# Side-chain replacements in a minibinder against Q9ZU90

Target sequence (UniProt Q9ZU90, possibly a single domain): MKTELEEEEEEEWRSVHEVLLIVLPYLHSLFELLSMIRVSRSLRDAIRDETALWTKLVIEPPLSSRLTDDILSEFSSKSAGKLKTLILRQCLMVTNKGLRRVVDANPLITKIIVPGCSGLTPEGIMECVESLSKNNHKLETLHINGVNGFTKQHLSALYTYLSSEGTIDLEVCPKCDEVRMIPSCSRESCNQKQRKCRGCWLCIPRCAECAVCLVGSDTESQEAACGNDDVLCLECWLVLPKCRFCNKPYCTNHSSRRHEIAITDAASRPSFECEACYYRAGTNPYEVDYQI

Starting sequence of the 100-residue minibinder: TDQERINDYMQEANELQDEGNYELAVLMFFLAMFISREHNDKTMVAQIYNRLATLFSQMGNHELAIWWYRFALDVATELGDQETIQDVRDELERIKSQHE

The site is mostly helical. Binder helix 2 covers a hydrophobic surface that includes target Val16, Val19, Val23 and Met36, while helix 3 meets target Ser35 and Val39. Helix 4 lies across target Phe31 and, with helix 5, reaches the target's C-terminal region. All structures and outcomes below are computed, and none has been checked by experiment.

Each variant is built on the running best, initially the starting design, and compared with it.

(1) M33I/R70L replaces binder Met33, which grazes target Glu32, and Arg70, which has no stable contact. Computed binding goes down slightly, so the starting design stays. Leu70 reaches target Tyr290, Ile33 has no steady partner, and contacts along helix 2 shift a little. These changes do not clearly explain the loss.

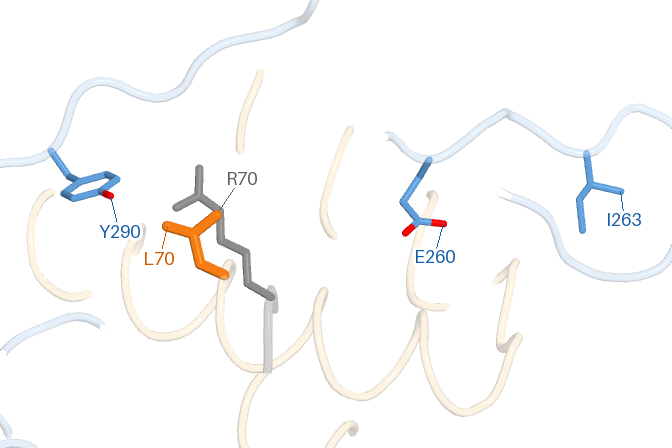
R70L with target Glu260, Ile263 and Tyr290, showing the old side chain in gray, the new one in orange and target residues in blue. Each close-up shows one of several predicted models, with close polar atoms joined by dashes; a bond that most other predictions lack is treated as absent in the text.

(2) M33I/F56M pairs the same Met33 replacement with one at binder Phe56, which rests on target Ser35 and Val39. The predicted loss is large, and the variant is dropped. The binder cannot be placed reliably, so its new contacts are unknown. A rigid ring at 56 may support the interface better than flexible methionine, although F56M is not tested alone.

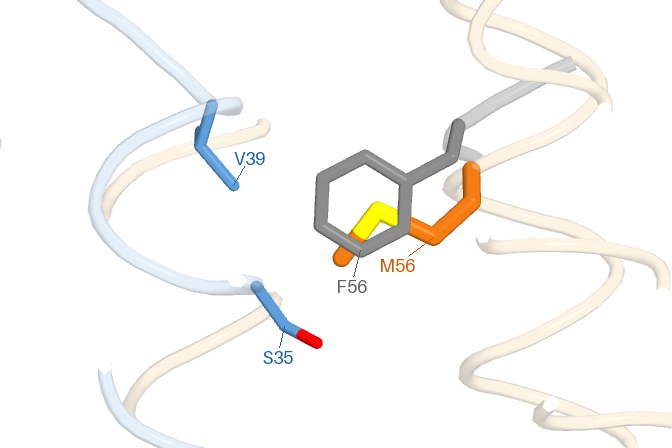
F56M with target Ser35 and Val39.

(3) F30M/M33I alters Met33 and its helix 2 neighbour Phe30, which touches target Leu27, Glu32 and Met36. The pair is expected to reduce affinity and is not kept. Met30 retains target Glu32 and Met36 but loses Leu27, and Ile33 again lacks a partner. Methionine probably covers this surface less fully than the ring.

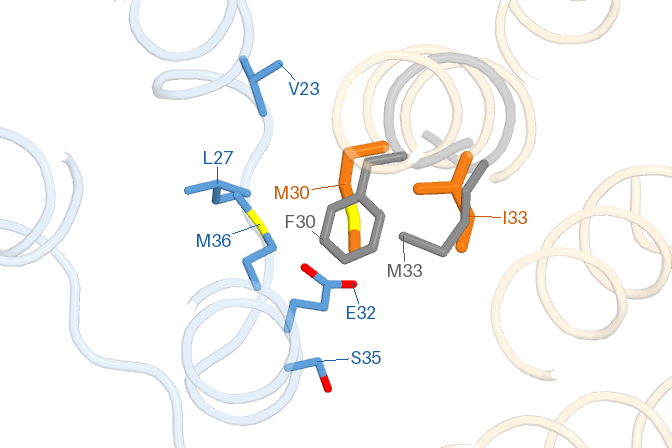
F30M/M33I with target Val23, Leu27, Glu32, Ser35 and Met36.

(4) M33I/F71M changes Met33 together with binder Phe71, which lies against target Phe31 from helix 4. A slight predicted gain makes this the running best. Met71 keeps that contact, Ile33 makes no lasting one, and binder Trp67 now reaches target Arg66. A flexible residue at 71 may let its neighbours settle, but neither replacement can be credited separately.

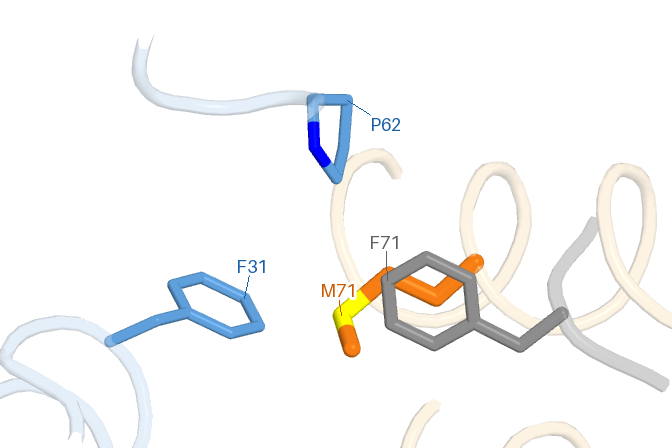
F71M with target Phe31 and Pro62.

(5) M71W puts a large aromatic side chain in place of binder Met71, which touches target Phe31. Computed binding is essentially unchanged, and Met71 stays. Trp71 spans target Phe31 and Pro62, suggesting that the position has room for bulk but gains little from it.

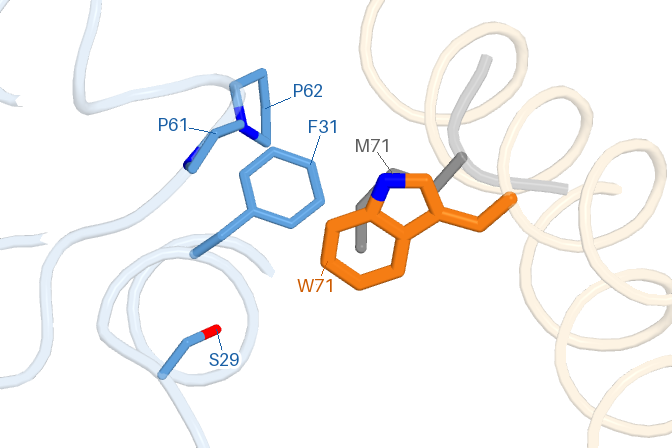
M71W with target Ser29, Phe31, Pro61 and Pro62.

(6) M71F/Q82I restores the binder's phenylalanine beside target Phe31 and replaces Gln82 in helix 5, which only brushes target Ile261 and Ser271. Predicted affinity holds about level, so the running best stands. Phe71 meets target Phe31 and Pro62, and Ile82 meets target Arg269 and Pro270. Binder Glu23 adds a hydrogen bond to target Ser42, while Trp67 leaves target Arg66. The gains and losses may cancel.

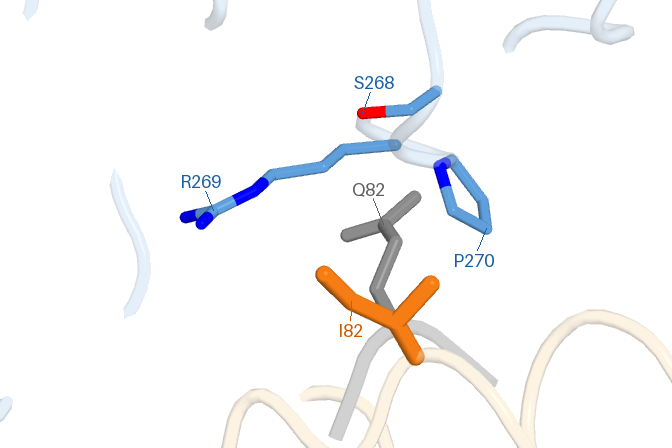
Q82I with target Ser268, Arg269 and Pro270, the previous binder overlaid on the new pose.

(7) L64F enlarges binder Leu64, which sits in helix 4 against target Phe31 and Arg38. Computed binding goes up, and the variant becomes the running best. Phe64 keeps both partners and adds target Leu34 and Ser35, so the ring probably fills space along the target helix that leucine leaves open. Farther away, binder Thr77, Glu78 and Gln82 pick up target Ser255, Thr252 and Pro270, respectively.

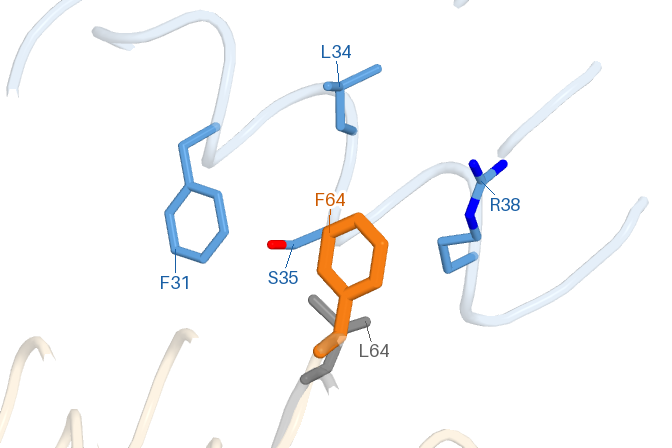
L64F with target Phe31, Leu34, Ser35 and Arg38.

(8) F64L/M71F/L79Y reverts binder Phe64 and Met71, the latter now touching target Phe31 and Pro62, and replaces Leu79, which skims target Pro241. The result is a predicted loss, and the variant is set aside. Leu64 gives up target Leu34 and Ser35, Phe71 keeps methionine's partners, and Tyr79 finds no stable contact. Reduced packing at 64 is a likely contributor.

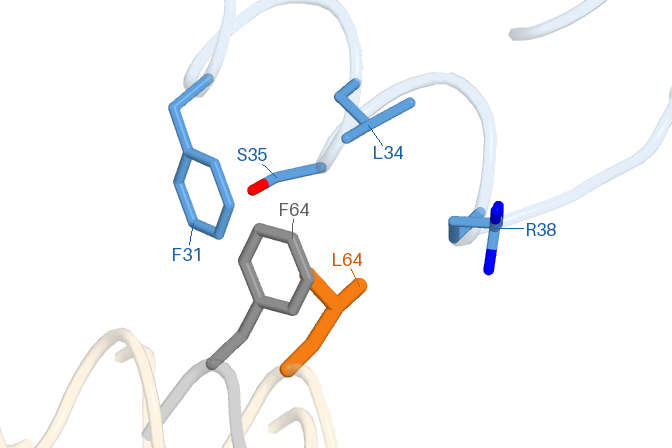
F64L in variant 8, with target Phe31, Leu34, Ser35 and Arg38.

(9) F64L/M71F/Q86F combines the same two reversions around target Phe31 with a replacement of binder Gln86, a helix 5 residue without a steady partner. Computed binding goes down, leaving the running best in place. Phe86 does not engage the target either, Leu64 again covers less, and binder Trp67 loses target Arg66. A ring at 86 apparently cannot offset the reversions.

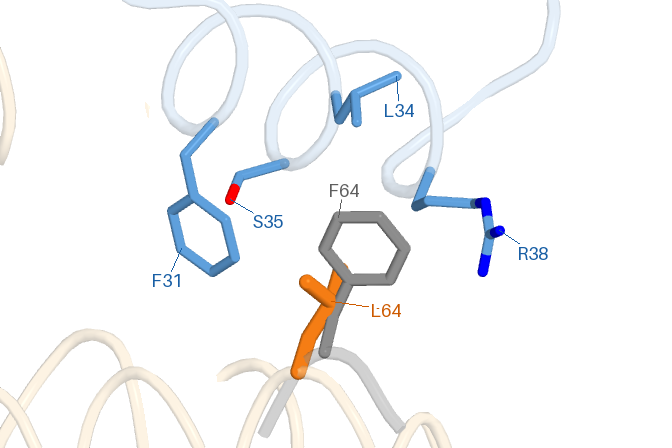
F64L in variant 9, with target Phe31, Leu34, Ser35 and Arg38.

(10) F64L/M71F/T77D joins those reversions to a replacement of binder Thr77, which touches target Ser255 and forms a backbone hydrogen bond with target Arg258. This is expected to reduce affinity and is not carried forward. Asp77 keeps the hydrogen bond but places its negative charge near target Glu260, and helix 2 sheds some hydrophobic contacts. Repulsion may add to the cost of the smaller residue at 64.

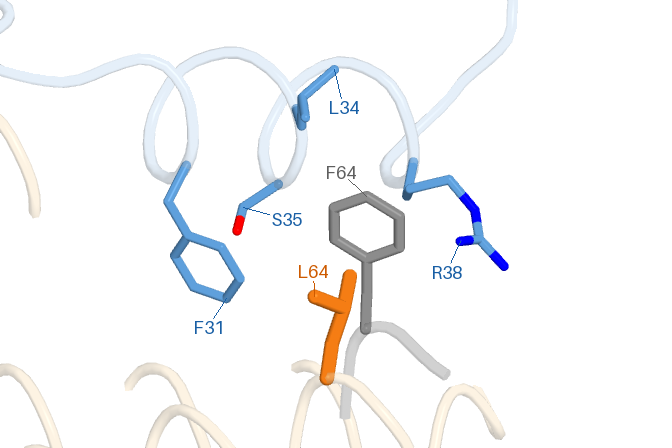
F64L in variant 10, with target Phe31, Leu34, Ser35 and Arg38.

(11) F64L/M71Y removes the binder ring lying on target Phe31, Leu34, Ser35 and Arg38, and replaces Met71 beside target Phe31 and Pro62. Predicted affinity falls, and neither replacement is kept. Tyr71 adds packing on target Pro61 and a hydrogen bond to its backbone. That seems insufficient to balance the contacts lost at 64 and along helix 2.

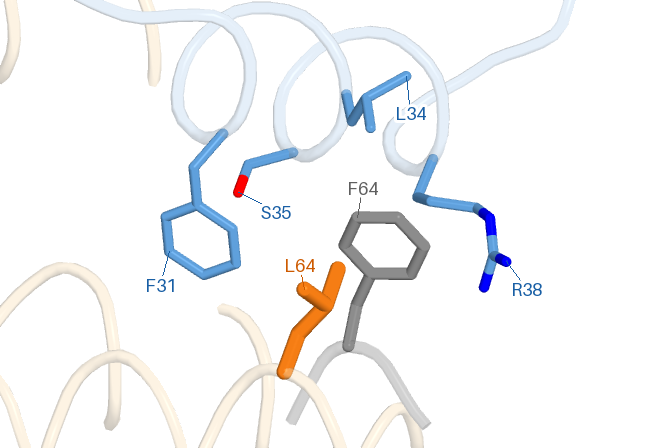
F64L in variant 11, with target Phe31, Leu34, Ser35 and Arg38.

(12) W67Y/R70Q changes two helix 4 residues: Trp67, which contacts target Phe31, Pro62 and Arg66, and Arg70, which has no stable partner. Computed binding goes up slightly, giving a new running best. Tyr67 lies on target Phe31, Pro62 and Leu63 and hydrogen-bonds to target Arg66, while Gln70 remains unengaged. A ring with a hydroxyl may suit this partly polar patch, though the two replacements are not separated.

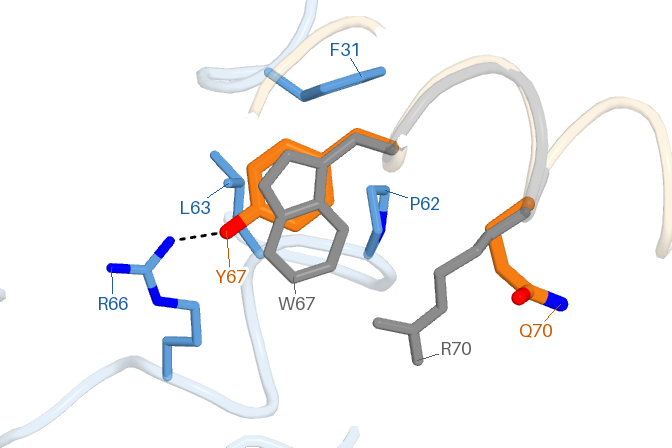
W67Y/R70Q with target Phe31, Pro62, Leu63 and Arg66.

(13) Y67W/Q70R/M71F restores three starting residues, replacing the tyrosine bonded to target Arg66, the unengaged Gln70, and Met71 on target Phe31 and Pro62. A predicted loss follows, and the running best is retained. Trp67 and Phe71 both touch target Phe31 and Pro62, but position 67 loses target Leu63 and the hydrogen bond. That plausibly accounts for part of the drop, and Phe71 may also contribute.

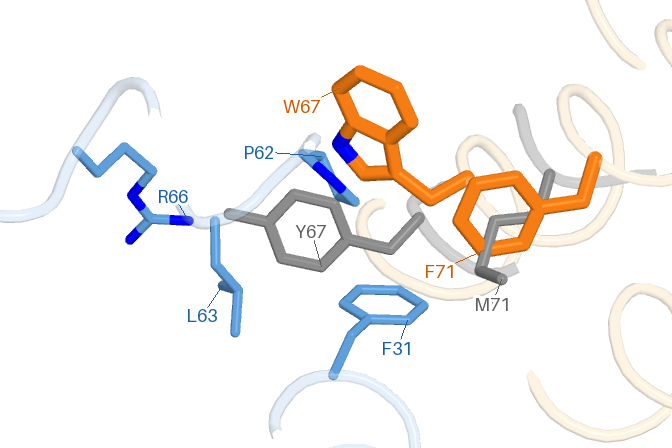
Y67W/M71F with target Phe31, Pro62, Leu63 and Arg66.

(14) M71Q exchanges binder Met71, on target Phe31 and Pro62, for a polar side chain of similar length. Computed binding goes down sharply, so Met71 stays. Gln71 holds no steady contact, and binder Glu23, Leu27 and Tyr67 lose target Val16, Met36 and Leu63, respectively. Binder Asp8 and Glu12 also come close to the target's like-charged Glu12. The amide probably suits the hydrophobic patch poorly, letting the whole binder shift.

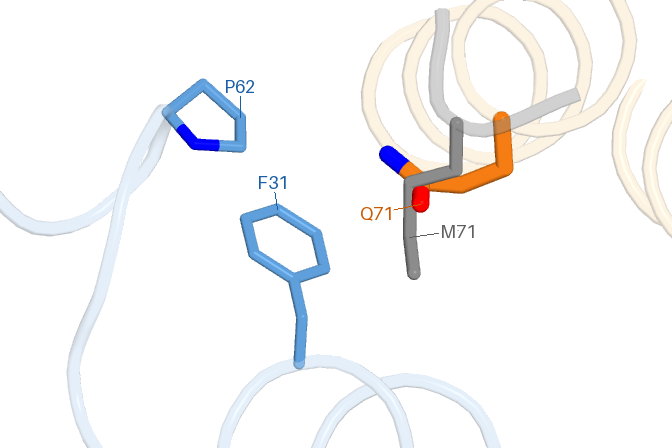
M71Q with target Phe31 and Pro62.

The overall best is variant 12, which carries M33I/L64F/W67Y/R70Q/F71M and shows a large predicted gain over the start, with a confidently modelled interface.

Final sequence: TDQERINDYMQEANELQDEGNYELAVLMFFLAIFISREHNDKTMVAQIYNRLATLFSQMGNHEFAIYWYQMALDVATELGDQETIQDVRDELERIKSQHE

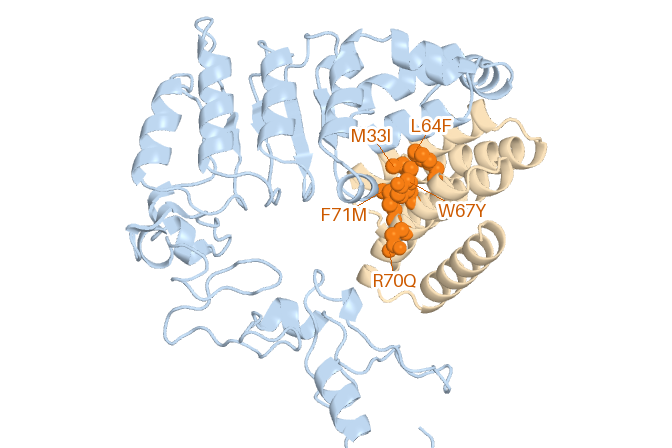
The final complex, with the target in pale blue, the binder in pale orange and side chains that differ from the start as orange spheres.

For this target, the predictions favor a hydrophobic cluster from binder helix 4 around target Phe31. Phenylalanine at binder position 64 has the clearest support, being the only gain from a single replacement. Position 71 appears to need a hydrophobic side chain: methionine serves, and aromatics fit without evident benefit. Tyrosine at 67, introduced together with Gln70, is slightly favored and bonds to target Arg66, which also forms a salt bridge with binder Glu63. Binder Trp68, never varied, completes the cluster and hydrogen-bonds to target Ser35.

The predictions also favor keeping binder Phe30 and especially Phe56, although both are replaced only alongside M33I. Binder Leu27 on the hydrophobic surface, Glu23 bonded to target Ser40, and Arg37 paired with target Glu32 persist in the modelled interface but are untested. The choices to avoid are glutamine at 71, leucine at 64, methionine at 30 or 56, and possibly a negative charge at 77 near target Glu260. Hydrophobic or aromatic residues at the peripheral binder positions 70, 79, 82 and 86 bring no predicted gain in the combinations tried.